Biochemist: An arginine on a helix marks this site on our target, a bacterial anti-sigma factor antagonist. The binder is an antibody Fv.

Target: MEGASVNFEIADHEIDDVTHVIELAGEVDLYTAPEFKDRLVALIDQGKRRLVVDLSRTTFIDSTTLGVLVGGVKRLRPLGGALALVCSDANILKIFEITGLDRVFPIYRTRAEALAAVAETAS

Starting binder: VH: EVQLVQSGAEVKKPGESLKISCKGSGYKPTNYSIGWVRQMPGKGLEWMGIINPGFDRTRYSPSFQGQVTISADKSITTAYLQWSSLKASDTAMYYCAREQPGQGYFQLGLWGQGTLVTVSS VL: DIVMTQTPLSSPVTLGQPASISCRSSQSLLFFDLADVLSWLQQRPGQPPRLLIYEASNRASGVPDRFSGSGAGTDFTLKISRVEAEDVGVYYCMQQLKQRLTFGGGTKVEIK

Computed backbone of the complex, before any changes:
């Protein structure tokens, strides 16, 4: 039986010693955000400075997801790091627009664009 | 070097159309938004609107909605401000400014030199 | 829209003396727990605006340390510790909390 697209999944992909992608799928909410937070913090603690959070397969986010992302930026800021998002879904983009967080997080349609941006911005 | 260079001063008559430009250099256009600010003679600054060229999304201040068109051409890193029919009250200095998300949050750290638009009979 | 109120409207200052400019917003400018989203701009005569201070207290690159910003929430202050001739101009506070940015009315600093 083909699985539903709403199941939460998290994966991470090393790009280089300071650059990493975290891919989220499904619903990111109060129950799943702690796992996302733990992984994000661990990567920063391991020396990652250029992070891309890929929301391309994410179907839902809420204020807990936004809080984790803001916390990530807050941790990266004194380290000279950068965090960018990948998202093209209009409903999720609207959440960033309404909250004003589209001005805190650079948001790109593709992972390739986001990776290029964090390389430029964090340097 | 990173800079914004605006098109030259304009002298126009009421009813004429006009498109002024703001050309950026030294950065990738999809990474940054460009805002427009009006300064009427002897007056303060007024936010007109902003374009995010990565998503082709434009937002206008309510006072300017329907009064101007903001657009961009990413291939030449250029933003535009356009009037279909100028009024004498459009006489002002117009500035573009670049907004950079993600570094020093909410910065308008880069400004064009301004374009003076004079609309008179 | 967030209303930004600056005082004074004009600040004549003796060369070498301090200047202080106040900005009040109609609502808090604190964005989450991240920052107060308040900037100060300088506009010298005949020139475009220049960013001085962002996030209430951070000096932009190349801005001399005689400029300092302080405040939080709804009340903010720009100080110039020792006014120099090149500091003549109009100073604006600006909020970026909302997508519809708003400016204070400006404060003219001049040498008396």

Binder residues are labelled HC or LC, numbered sequentially along the heavy or light chain; unlabelled residues are the target's. What is the evidence?

Structural biologist: All structures and binding outcomes here are computational estimates, with no measurement behind them.

Biochemist: Take HC N31W/LC Q96Y. HC Asn31 hydrogen-bonds to Tyr108 and Glu120, and the LC Gln96 backbone to Arg103.

Structural biologist: Predicted affinity decreases sharply. No reliable pose emerges; perhaps one or both rings are too bulky.

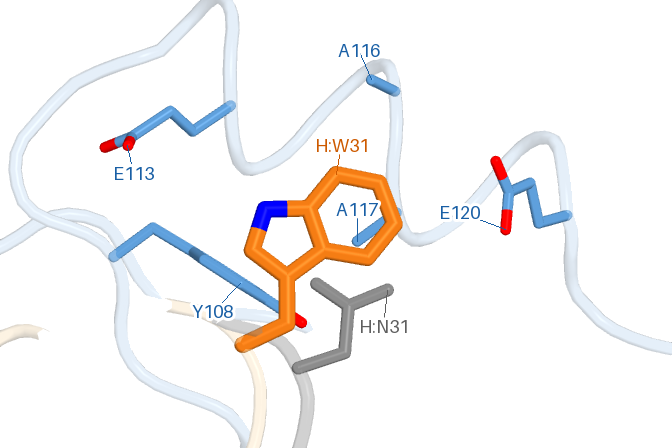
HC N31W near Tyr108 and Glu120, with the old side chain gray, the new orange and target residues blue. In every panel, a dashed line is a polar contact in that particular model; only those that persist from model to model count as bonds in the text.

Biochemist: What about HC R57G/F106E? HC Arg57 salt-bridges Glu97, and HC Phe106 rests against Arg103 and Val104.

Structural biologist: Predicted affinity decreases. The pose is uncertain, but glycine cannot form that bridge, which may contribute.

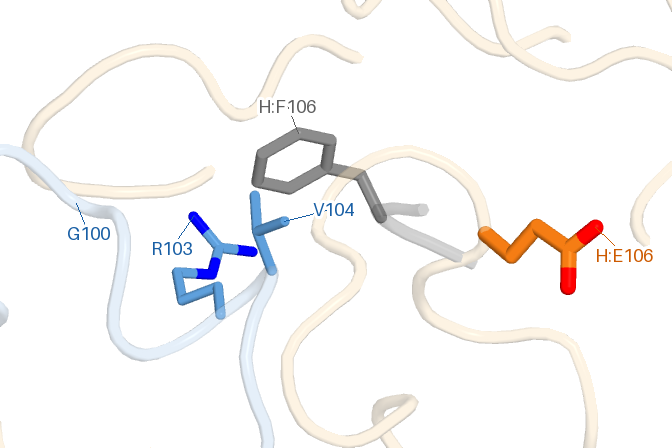
HC F106E laid onto the earlier pose, beside Arg103 and Val104.

Biochemist: HC Y32F/Y105F removes hydroxyls. HC Tyr32 has no stable contact, while HC Tyr105 touches Val73, Arg77 and Val104.

Structural biologist: That decreases predicted affinity. HC Phe105 keeps only Val104, HC Phe32 grazes Glu120, and HC Gly102 loses its backbone bond to Val104. Either hydroxyl might help position the loops.

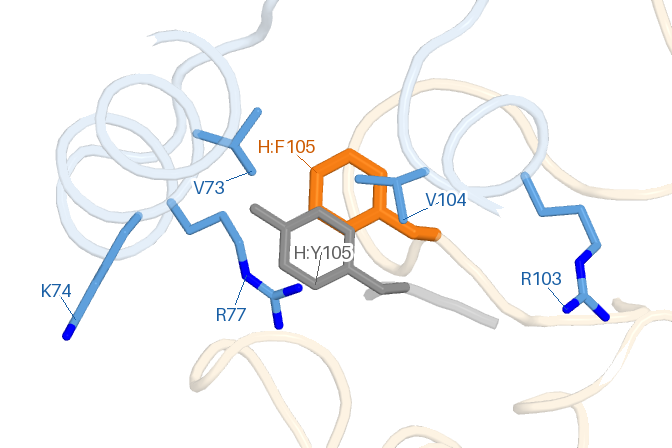
HC Y105F with Val73, Arg77 and Val104.

Biochemist: And HC Y32R/LC F32I, where LC Phe32 lies against target Leu101?

Structural biologist: There is a decrease in predicted affinity, with no dependable structure to explain it.

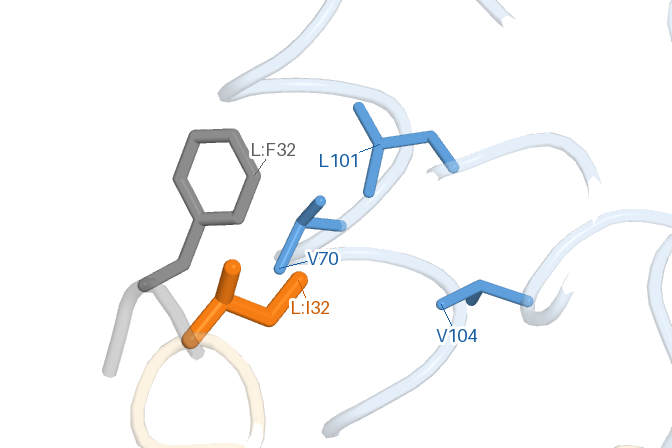
LC F32I near Val70 and Leu101.

Biochemist: In HC G54L/LC Q99L, the original glycine brushes Arg109, and the glutamine bonds to Asp102 and touches Arg103.

Structural biologist: Predicted affinity is essentially unchanged, so the start remains the running best. HC Leu54 contacts Ile107 and Arg109, but HC Phe55 trades those for Glu97 and Asp102. LC Leu99 keeps only Arg103. Gains and losses may cancel.

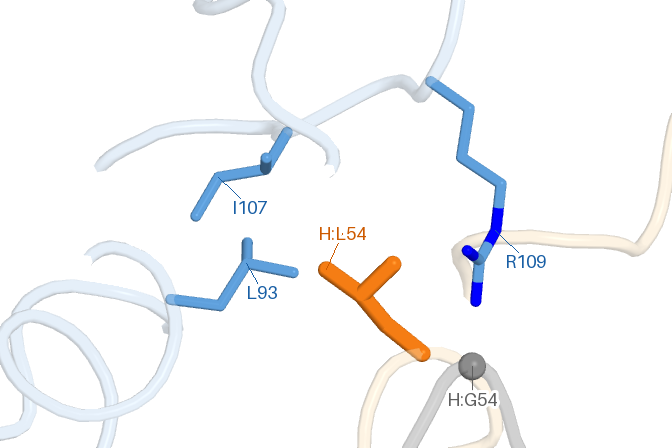
HC G54L near Ile107 and Arg109, with the old binder laid onto the new pose.

Biochemist: HC Y32F/LC D33E repeats a hydroxyl removal and lengthens the aspartate paired with Lys74.

Structural biologist: Predicted affinity decreases despite the conserved charge. Placement is unreliable, and either swap could be responsible.

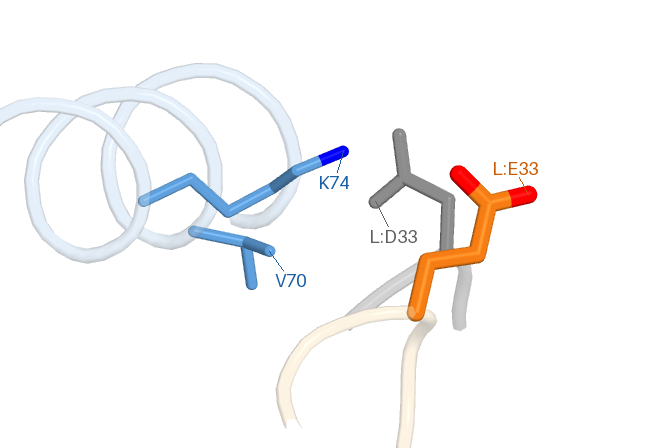
LC D33E beside Val70 and Lys74.

Biochemist: How does LC F31S/Q99L fare? Besides that glutamine, it changes LC Phe31, which covers Gly100, Leu101 and Val104.

Structural biologist: Predicted affinity decreases steeply, leaving no trustworthy pose. LC Q99L is tolerated alongside HC G54L, so I suspect the loss of the ring from this hydrophobic patch.

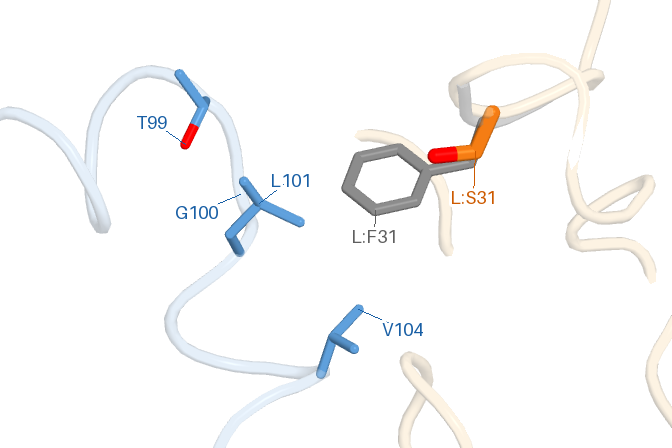
LC F31S laid onto the earlier pose, by Gly100, Leu101 and Val104.

Biochemist: Consider HC G102W/F106S. The glycine's backbone bonds to Val104; the phenylalanine contacts Arg103 and Val104.

Structural biologist: Predicted affinity increases, making this mutant the running best. HC Trp102 reaches Ala82 and Pro106, and HC Ser106 stays against Arg103, though HC Tyr105 leaves Val73 and Arg77. Redistributing the loop's bulk may help, but neither swap is isolated.

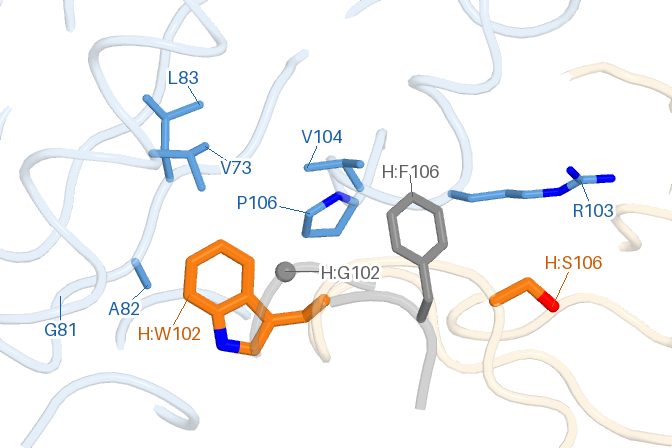
HC G102W/F106S with Ala82, Arg103 and Pro106.

Biochemist: On that background, HC N31F/P101V? The asparagine now skims Tyr108, and the proline leans on Arg103.

Structural biologist: A large decrease in predicted affinity follows, without a credible pose. Both mutants with an aromatic at HC 31 fare badly, hinting at crowding, though each carries another swap.

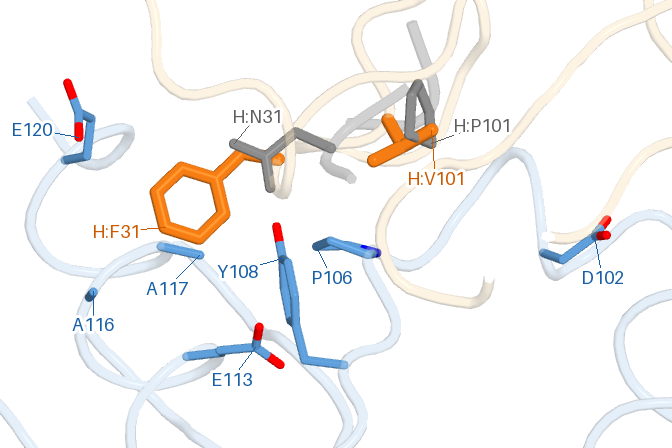
HC N31F/P101V near Pro106, Tyr108 and Glu120.

Biochemist: HC R57E/LC Q99L changes the arginine lying on Leu93 and bridging Glu97, plus the glutamine whose backbone now bonds to Arg103.

Structural biologist: Predicted affinity decreases greatly. HC Glu57 sits near the likewise negative Glu97, and LC Leu99 makes only glancing contact. Charge repulsion is the likeliest cause.

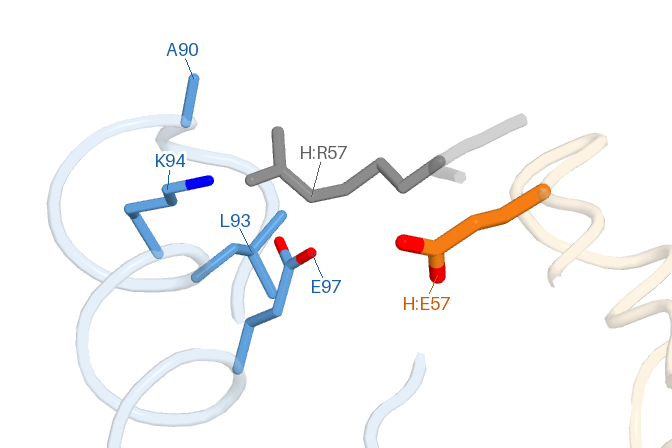
HC R57E beside Leu93 and Glu97.

Biochemist: What of LC L97T/L101T? LC Leu97 has no lasting contact, and LC Leu101 just reaches Arg103.

Structural biologist: This pair increases predicted affinity and is carried forward. LC Thr101 hydrogen-bonds to Arg103, although HC Ser106 and LC Gln99 lose contacts there; LC Thr97 stays uninvolved. A hydroxyl plausibly suits the charged arginine better than leucine does.

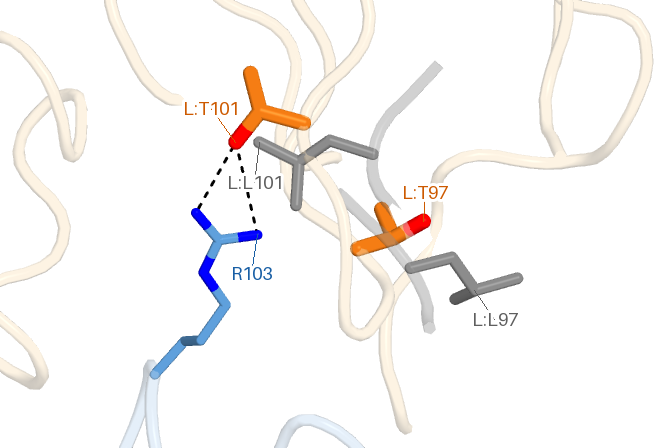
LC L97T/L101T with Arg103.

Biochemist: HC P29F/G104Y replaces residues that both lack steady target contacts.

Structural biologist: Predicted affinity increases, and both swaps join the running best. HC Tyr104 settles against Pro106, possibly adding useful nonpolar packing. HC Phe29 stays off the target, though it could act indirectly.

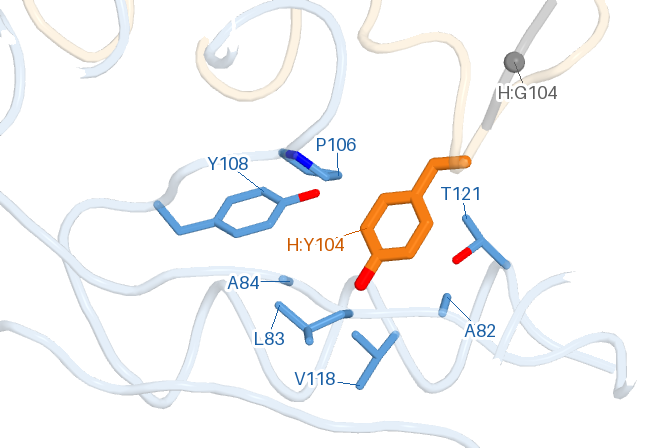
HC G104Y near Pro106, with the old binder laid onto the new pose.

Biochemist: Then HC W102G/Q103G? The tryptophan now touches Arg77 and Val104, with a backbone bond to Arg103. The glutamine touches Val73 and bonds to the Leu83 and Val104 backbones.

Structural biologist: Here predicted affinity decreases. HC Gly102 disengages, and HC Gly103 offers only a backbone bond to Arg77. Lost packing or a floppier loop could explain it.

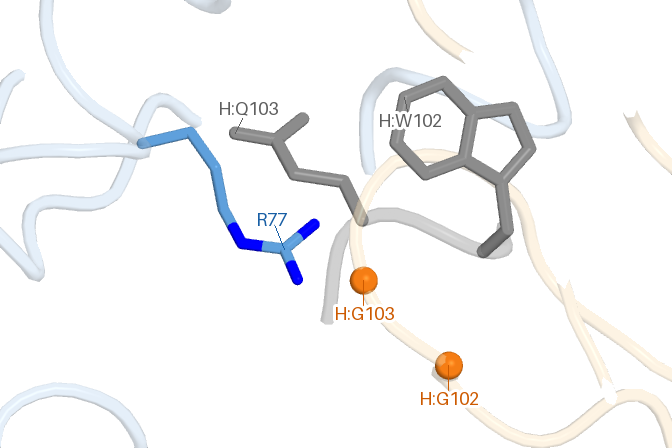
HC W102G/Q103G near Arg77, with the old binder laid onto the new pose.

Biochemist: And HC G54P/LC F32G? The glycine's backbone bonds to Arg109, and the phenylalanine covers Val70 and Leu101.

Structural biologist: Predicted affinity decreases markedly. The pose shifts: HC Pro54 touches Arg109 without that bond, LC Gly32 hardly reaches the target, and HC Phe55 leaves Leu93, Ile107 and Tyr108. Both chains probably lose valuable packing.

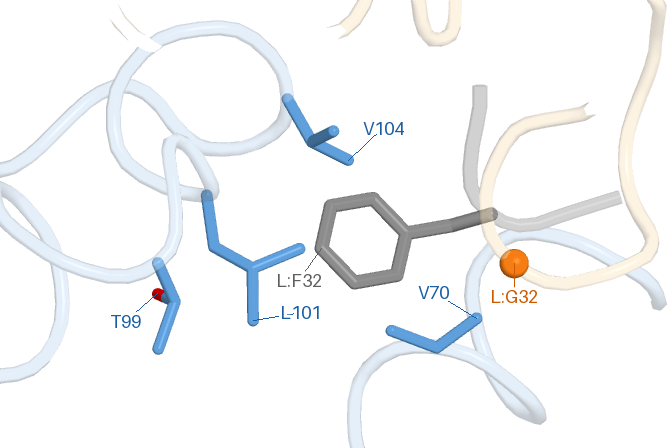
LC F32G by Val70 and Leu101.

Biochemist: HC W102G/LC T97L restores starting residues, removing that same tryptophan from Arg77 and Val104, and a threonine that now grazes Arg103.

Structural biologist: Predicted affinity increases, giving a new running best. Neither restored residue holds a contact, but the binder shifts. HC Glu99 and HC Tyr105 gain packing against Arg103, and HC Gln103 trades Val73 and Leu83 for Arg77. The tryptophan seems dispensable here, so the double-glycine mutant may suffer from losing HC Gln103, though the LC swap clouds that comparison.

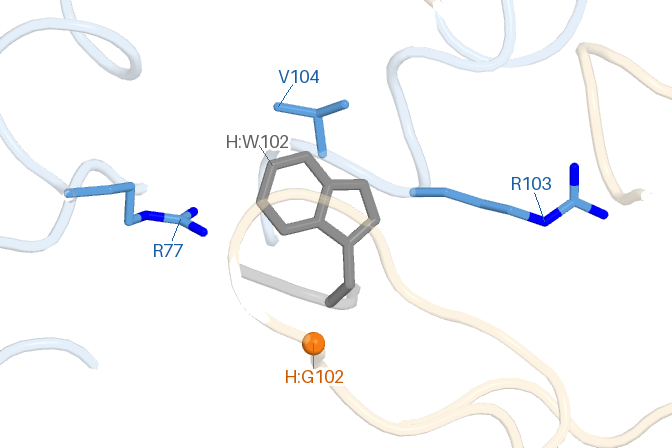
HC W102G with Arg77, Arg103 and Val104.

Biochemist: How about HC R57K/LC K98T? The arginine still lies along Leu93 and bridges Glu97; the LC lysine's backbone bonds to Arg103.

Structural biologist: The result is a decrease in predicted affinity. LC Thr98 keeps the backbone bond, and HC Lys57 keeps the bridge but loses the packing, suggesting that charge alone is insufficient.

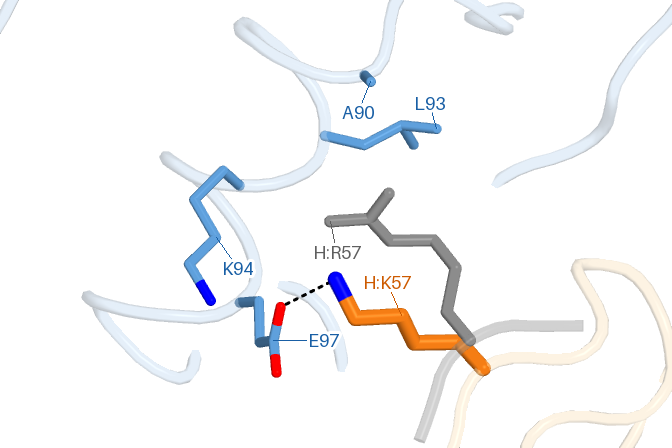
HC R57K beside Leu93 and Glu97.

Biochemist: Which design is best overall?

Structural biologist: The one retaining HC P29F/G104Y/F106S and LC L101T, with a large increase in predicted affinity over the start.

Its sequence: VH: EVQLVQSGAEVKKPGESLKISCKGSGYKFTNYSIGWVRQMPGKGLEWMGIINPGFDRTRYSPSFQGQVTISADKSITTAYLQWSSLKASDTAMYYCAREQPGQYYSQLGLWGQGTLVTVSS VL: DIVMTQTPLSSPVTLGQPASISCRSSQSLLFFDLADVLSWLQQRPGQPPRLLIYEASNRASGVPDRFSGSGAGTDFTLKISRVEAEDVGVYYCMQQLKQRTTFGGGTKVEIK

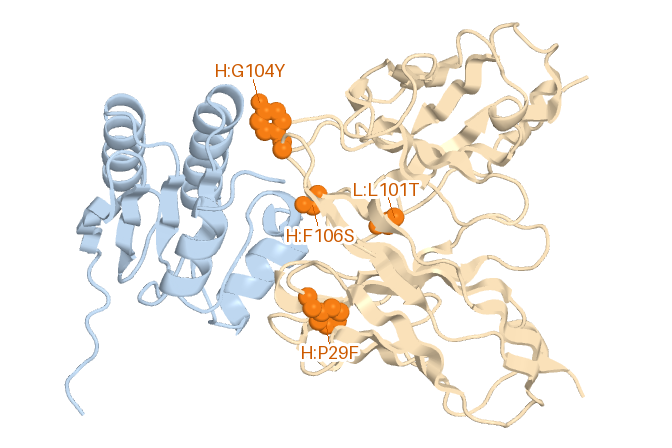
The whole final complex, target pale blue and binder pale orange, with side chains that differ from the start as orange spheres.

Biochemist: So what does this target want?

Structural biologist: The predictions favor surrounding Arg103 with an acid at HC 99, tyrosine at HC 105, and backbone bonds from HC Ser106, LC Gln96 and LC Lys98. Threonine at LC 101 may help, although its bond to Arg103 is absent from the final model.

They also favor aromatic packing: LC Phe31 and LC Phe32 around Leu101, HC Phe55 on Leu93, Ile107 and Tyr108, and HC Tyr104, which ends up against Val73 and Arg77. Arginine at HC 57 gives Glu97 both an opposite charge and packing.

Since the swaps come in pairs, the cautions are inferences: the predictions argue against an acid facing Glu97, smaller residues replacing those LC phenylalanines, large rings at HC 31, proline at HC 54 and glycine at HC 103.